The binder, a nanobody, covers a surface of a DUF952 domain-containing protein where a helix near the N-terminus lies beside a short helical turn and the strand that follows it. This surface mixes hydrophobic side chains with charged ones. Nothing here is measured in a laboratory: the structures are predicted, and each effect is judged from the modelled interface.

Target sequence: MLLHIISKSDLERAKASGEIAPPSLESEGFVHCSYPDQLLIPANQRFHGRSDLVALVLNPAAIAQPLVVEDSYGSGTSFPHVYGPIPMDAIDRVIDFQPEPDGSFVLPPALRDSSHPDPESS

Starting nanobody: EVQLLESGGGLVQPGGSLRLSCAASGRDRLVLSMAWFRQAPGKERELVSEILLSGRANYADSVKGRFTISRDNSKNTLYLQMNSLKPEDTAVYYCNAEYLEGGEINDYWGQGTLVTVSS

Co-folded model of the target and the binder:
């Protein structure tokens, strides 16, 4: 399960353009992604207190751009990076991603059931 | 404000077919998902099938191979083709849609359409 954190307003704008192209694509060359067990690292480091976010569940098979699992910043943890914009049809689910009252995030219930993924018909 | 208008329910014999429709307003909004749920008497409401934002579809195990969900984006209408109907499929069927609009995620339900499968 590949995840990306984005604001609701940026997702609404992506409807018109057909793709997700966050500022990191220009400044760093890639889109920041994470697996469920890593999601809270960027959430609590970069997005503390933000109440306007969603977590996107992405389908890697619909992403033609290179997906590279790497530790670009020497943190000791490798993260998935997409080297290009993400098309809207690569987004399966949009999960509301609200902080706790103290501004920190916990893993949403929808992302904790990773032992038995939903069946697919396409 | 989004409104969901369901149609196509009725009485059908076992082995028969029905096609449900759900016409949805709100064409200028981002549709995150659309789904069919059902509730039989004395049971909890259950997911029958859904279409994800990507256009991929999921089905409950009990209906796989018999039911087909589809969406006509030009009409903003959701369909459920139900084939090989069984008495166990008897329920009120509900259309559900989730939208992102104005920075909020909103969840809407239709009023339901009754499907009765009986000889």
């Amino acid at each position: 399960m590949l995840l990306h954190i984005i604001s609701k307003s940026d997702l609404e704008r992506a409807k018109a353009s057909g793709e997700i192209a966050p500022p990191s694509l220009e400044s760093e060359g890639f889109v920041h992604c994470s697996y469920p067990d890593q999601l809270l690292i960027p959430a609590n480091q970069r997005f503390h207190g933000r109440s306007d976010l969603v977590a996107l569940v992405l389908n890697p098979a619909a992403i033609a751009q290179p997906l590279v699992v790497e530790d670009s910043y020497g943190s000791g943890t490798s993260f998935p990076h997409v080297y290009g914009p993400i098309p809207m049809d690569a987004i399966d689910r949009v999960i509301d991603f609200q902080p706790e009252p103290d501004g920190s995030f916990v893993l949403p219930p929808a992302l904790r059931d990773s032992s038995h993924p939903d069946p697919e018909s396409s | 404000e989004v409104q969901l208008l369901e149609s196509g329910g009725g009485l059908v014999q076992p082995g028969g077919s029905l096609r449900l429709s759900c016409a949805a307003s709100g064409r200028d909004r981002l549709v995150l998902s659309m789904a069919w749920f059902r509730q039989a008497p004395g049971k909890e409401r259950e997911l029958v099938s859904e279409i994800l934002l990507s256009g991929r579809a999921n089905y409950a195990d009990s209906v796989k191979g018999r039911f087909t969900i589809s969406r006509d984006n030009s009409k903003n209408t959701l369909y459920l083709q139900m084939n090989s109907l069984k008495p166990e499929d008897t329920a009120v069927y509900y259309c559900n849609a989730e939208y992102l609009e104005g920075g909020e995620i909103n969840d809407y339900w239709g009023q339901g359409t009754l499907v009765t499968v009986s000889s």

Numbering is sequential along each chain, and all mutations are in the binder. Initially, CDR1 sets L30 against target L11, K15 and M88, and L32 against target V94. CDR2 pairs with the backbone of target I91 and D92, while its E50 and R56 form salt bridges with target R93 and D92, respectively. CDR3 rests L100 on target K8, L11 and E12. Each variant is built from and compared with the baseline, the best design so far.

With L52->D, Y59->F and L100->D, computed binding drops sharply, and no reliable pose remains. Binder L52 normally lies against target D92 and R93, and L100 against the helix, whereas Y59 has no stable contact. Both aspartates would bring negative charge toward acidic target residues, a plausible cause.

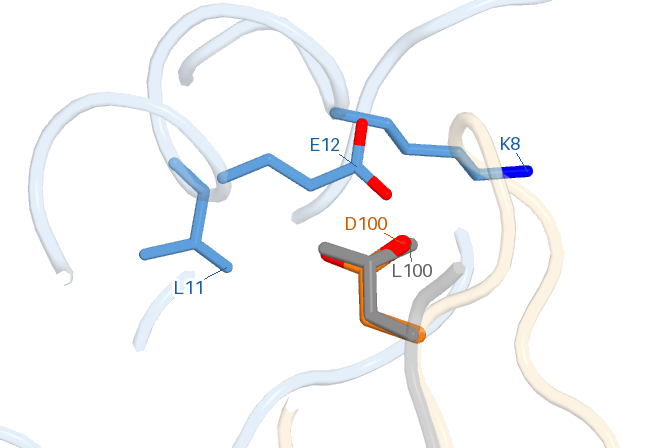
L100->D on the baseline pose near target K8, L11 and E12, with the old side chain gray, the new one orange and target residues blue. In every panel, a dashed line is a polar contact in that particular model; a bond that most other predictions lack is treated as absent in the text.

M34->Q leaves computed binding about the same. Neither side chain at this CDR1 position engages the target. The backbone hydrogen bonds from binder D28 to target K15 and binder E101 to target E12 disappear at little apparent cost, and the mutation is not kept.

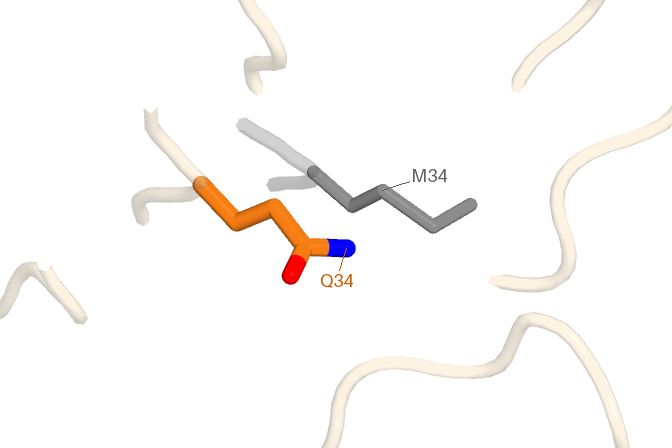
M34->Q, with no target residue near enough to draw.

The variant with D28->N, L32->F and Y59->G is predicted to bind much more weakly. In the baseline, binder D28 bonds to target K15 and binder L32 covers target V94, but the variant cannot be placed with confidence. Phenylalanine may crowd the site, or glycine may loosen the nanobody's strand.

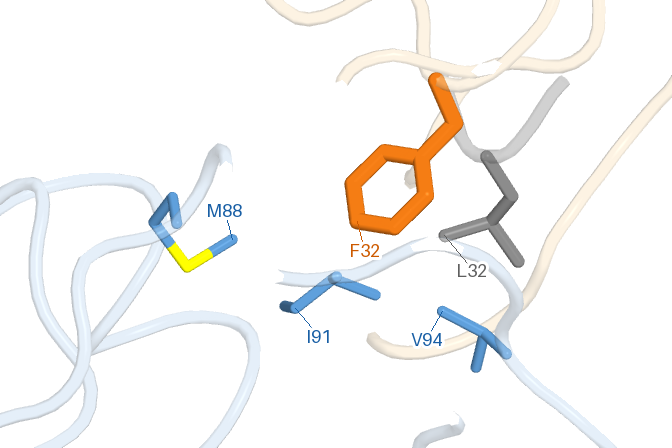
L32->F beside target M88, I91 and V94.

On combining L53->Y, S54->D and L100->P, the modelled interface deteriorates severely, leaving no dependable pose. Binder L53 and S54 supply the backbone pairing with target D92 and I91. An aspartate there could repel target D92, while proline could distort CDR3 where it meets the helix.

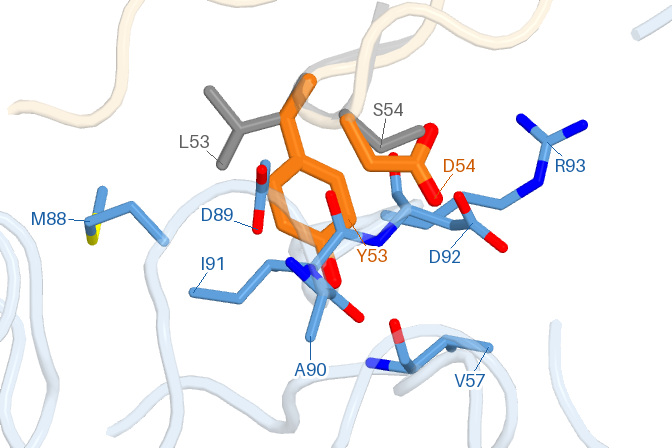
L53->Y and S54->D on the baseline pose, near target residues M88 to R93.

Computed binding also falls steeply with E101->Q and G103->R. Both original CDR3 residues hydrogen-bond through their backbones to target E12, and the variant has no settled pose. Arginine might fit poorly in a glycine turn or repel target K8.

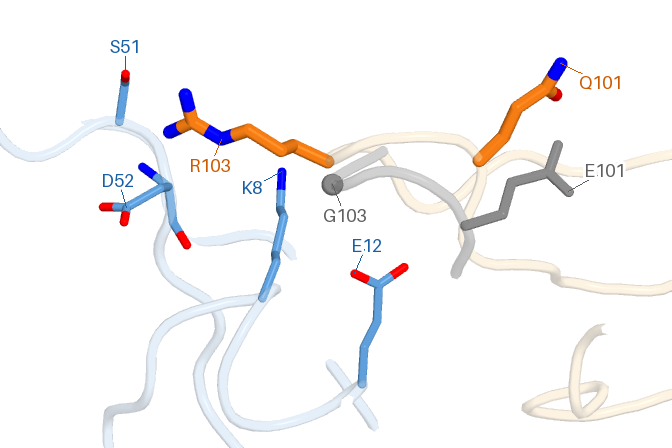
G103->R and E101->Q on the baseline pose, with target K8, E12, S51 and D52.

D28->G, L30->M and L53->V give a variant predicted to bind more weakly. The pose shifts: binder G28 loses target K15, binder M30 keeps the helix but loses target M88, and binder V53 touches target I91 without pairing with D92. Two CDR3 bonds to target E12 also go, and new CDR2 contacts with target D89 and N59 apparently do not compensate.

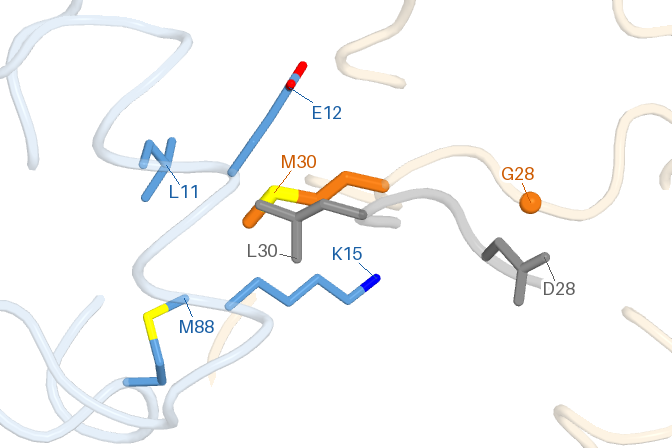
L30->M and D28->G with target L11, E12, K15 and M88.

With S33->G, computed binding goes up, and this variant becomes the baseline. Neither residue at this CDR1 position has a stable target contact, and binder D28 loses its bond to target K15, so the contacts do not explain the gain. Glycine may let the neighbouring loop settle more comfortably.

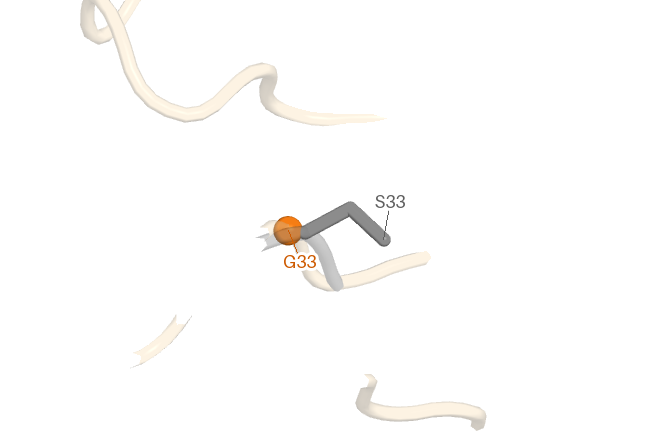
S33->G, with no target residue within drawing range.

D28->G alone is predicted to weaken binding greatly. Binder D28 now only grazes target K15, yet its replacement leaves no reliable pose. The aspartate may therefore matter more for shaping CDR1 than for touching the target.

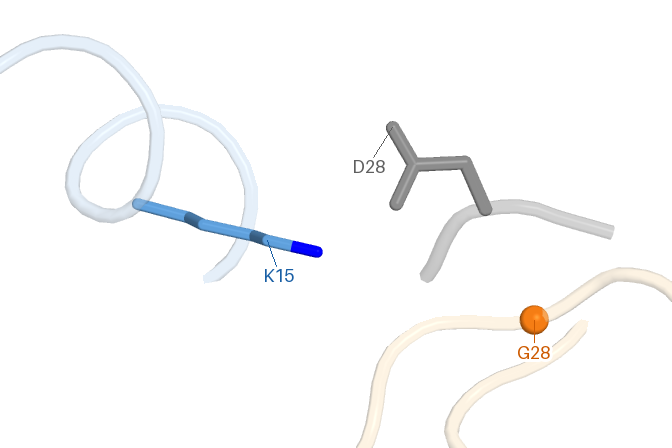
D28->G on the baseline pose beside target K15.

The modelled interface improves with L53->F, E101->Q and G102->D, and all three are carried forward. Where binder L53 packs against target I91 alone, F53 also reaches M88 and V94 while keeping its backbone bond to target D92. In the shifted pose, binder Q101 skims target E12 as its predecessor does, position 102 loses its bond to that residue, and binder R29 releases target K15. Fuller coverage of the hydrophobic patch by the ring is a likely contributor, although it is not tested separately.

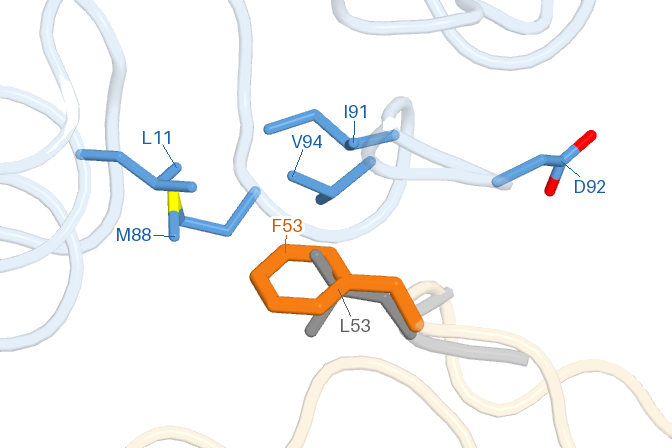
L53->F among target L11, M88, I91, D92 and V94.

A57->T makes no appreciable difference to computed binding and is not retained. Neither alanine nor threonine at this CDR2 site holds a target contact, although neighbouring binder R56 gains a hydrogen bond to the backbone of target D89.

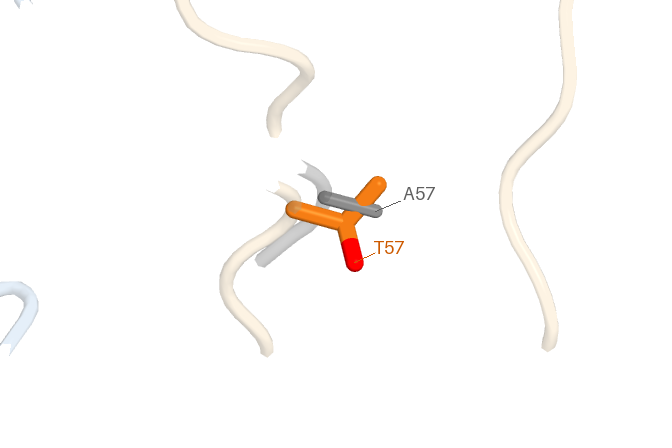
A57->T, with no target residue close enough to show.

Pairing L30->Y with Q101->L sends computed binding far down. Binder L30 lies against target L11 and K15, whereas Y30 merely brushes K15 in a shifted pose, and binder L101 loses the faint contact with target E12. The larger, hydroxyl-bearing ring may sit poorly against this helix face.

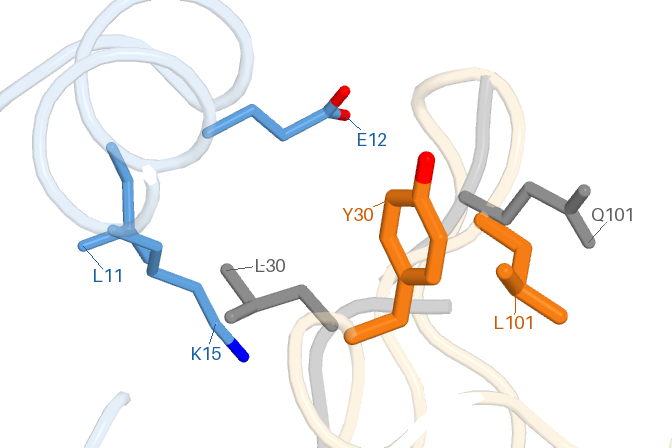
L30->Y and Q101->L near target L11, E12 and K15.

The variant carrying L32->R and S54->W is predicted to bind far more weakly, and its placement is uncertain. Arginine would put a charge where binder L32 covers target V94. Tryptophan would add bulk where the small binder S54 fits against target D89 and hydrogen-bonds to D92, so either mutation could be responsible.

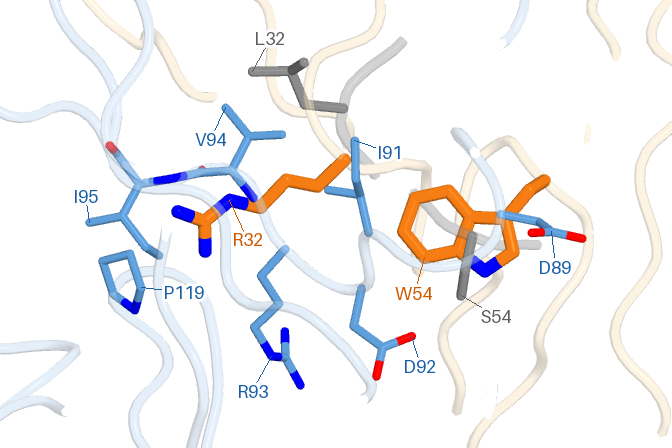
S54->W and L32->R on the baseline pose, near target D89, I91, D92, R93 and V94.

With L32->Y, L52->Q and L100->A, the modelled interface deteriorates markedly and no clear pose emerges. Each CDR gives up a leucine, facing target V94, D92 and R93, and K8 and E12, respectively. The combined loss of close nonpolar packing is a reasonable explanation.

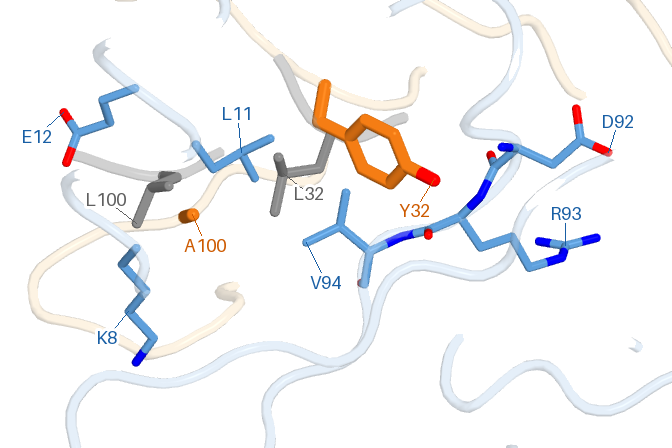
L100->A and L32->Y on the baseline pose, near target K8, L11, E12 and V94.

N96->S with L100->N lowers computed binding drastically, again without a trustworthy pose. Binder N96 has no stable target contact, so suspicion falls on position 100, where a polar amide would poorly replace leucine against the aliphatic stems of target K8 and E12. A structural effect of binder S96 remains possible.

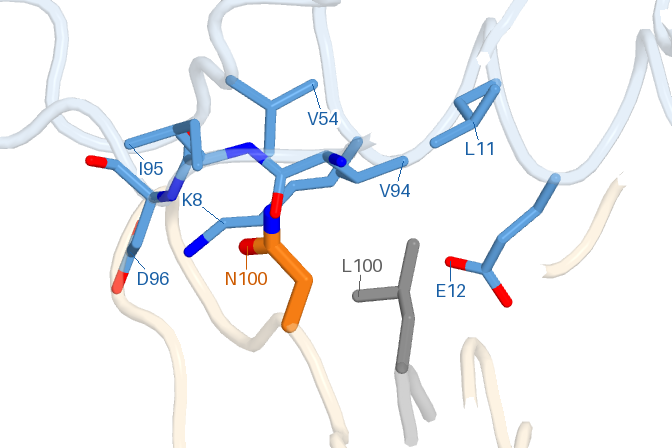
L100->N on the baseline pose, near target K8, L11, E12 and V94.

Computed binding goes down with F53->L, A57->T and D102->R. The nanobody adopts a different pose: its residue 53 leaves the hydrophobic patch for target K8 and E12, while its R102 bonds to the backbones of target D92 and E120. Binder T57 stays out of contact. CDR2 and CDR3 thus roughly trade partners, apparently a poorer match.

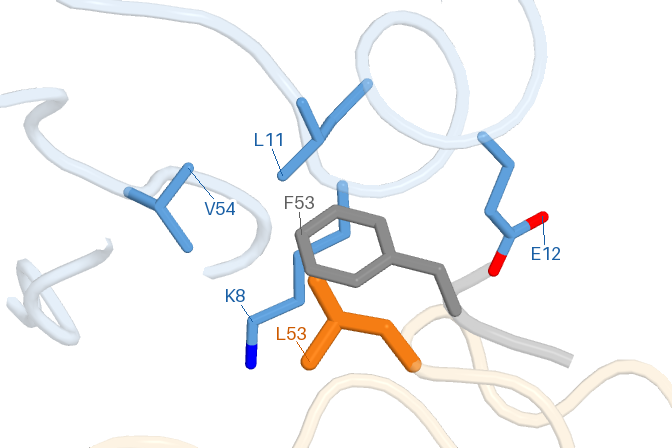
F53->L near target K8, L11, E12 and V54, with the baseline binder laid onto the variant's pose.

L32->M, E50->D and L100->D together are predicted to weaken binding severely, and no pose is well defined. The shorter binder D50 may not reach target R93 for the salt bridge, binder D100 would face the like charge of target E12, and methionine may cover target V94 less snugly than leucine.

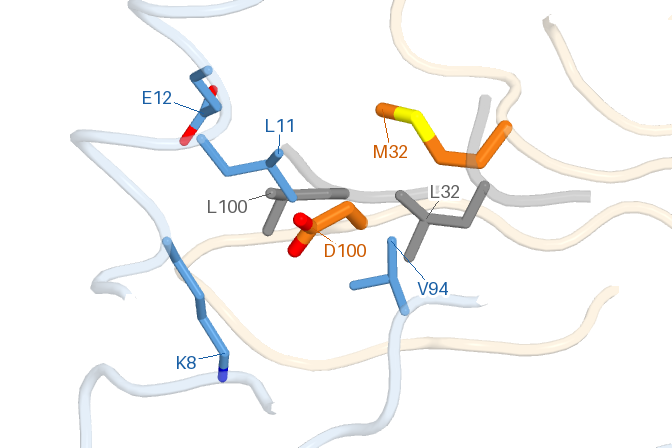
L100->D and L32->M on the baseline pose, with target K8, L11, E12 and V94.

Computed binding holds roughly level with L30->F, F53->L and Q101->G, so the baseline stands. Binder L53 keeps target I91 and D92 but gives up M88 and V94. Binder F30 adds target E12 to the contacts with L11 and K15, while binder G101 has no lasting contact. Extra packing on the helix may offset the loss at position 53.

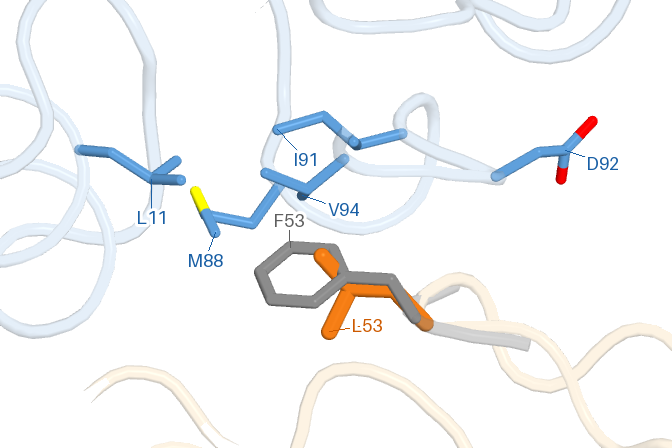
F53->L among target L11, M88, I91, D92 and V94.

The variant with R29->S and D107->N is predicted to bind more tightly, and both mutations are kept. CDR1 position 29 has no stable contact before or after, whereas N107 in CDR3 gains packing against target P119. Removing a negative charge may ease the approach to the target's acidic tail, but the two mutations cannot be credited separately.

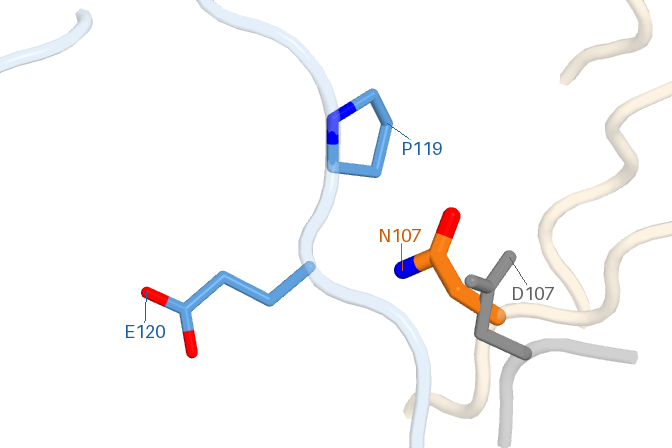
D107->N beside target P119 and E120.

This variant is the best overall. It carries R29->S, S33->G, L53->F, E101->Q, G102->D and D107->N, and is predicted to bind far more tightly than the starting nanobody, with a confidently modelled interface.

Final nanobody: EVQLLESGGGLVQPGGSLRLSCAASGRDSLVLGMAWFRQAPGKERELVSEILFSGRANYADSVKGRFTISRDNSKNTLYLQMNSLKPEDTAVYYCNAEYLQDGEINNYWGQGTLVTVSS

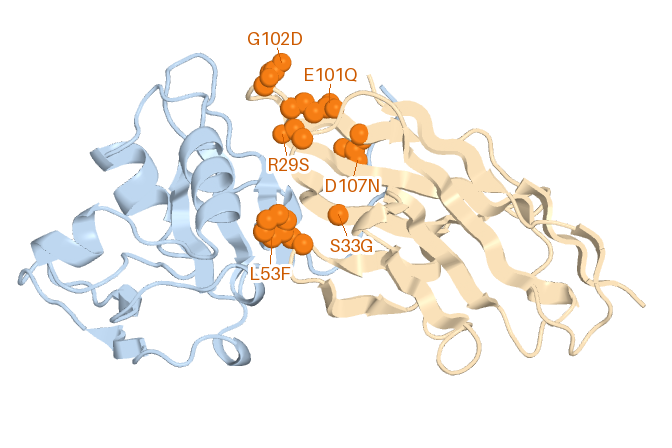
The whole final complex, with the target pale blue, the binder pale orange and side chains that differ from the start as orange spheres.

The predictions favor a binder whose CDR2 pairs with the backbone of target I91 and D92, with phenylalanine at 53 spanning target M88, I91 and V94 and a small hydrogen-bonding serine at 54. Binder E50 and R56 complement the charges of target R93 and D92. Leucines at binder 30, 32, 52 and 100 supply nonpolar packing, although phenylalanine at 30 is tolerated in one combination. Along the target's tail, binder L47, F37 and N107 meet H116, D118 and P119, respectively. Binder D28 and G33 are also favored, probably for loop shape.

The predictions disfavor glycine at binder 28, and combinations that replace L32 or L100, make 52 polar, or put bulk or negative charge at 54. Because those mutations occur only alongside others, their individual costs remain inferred.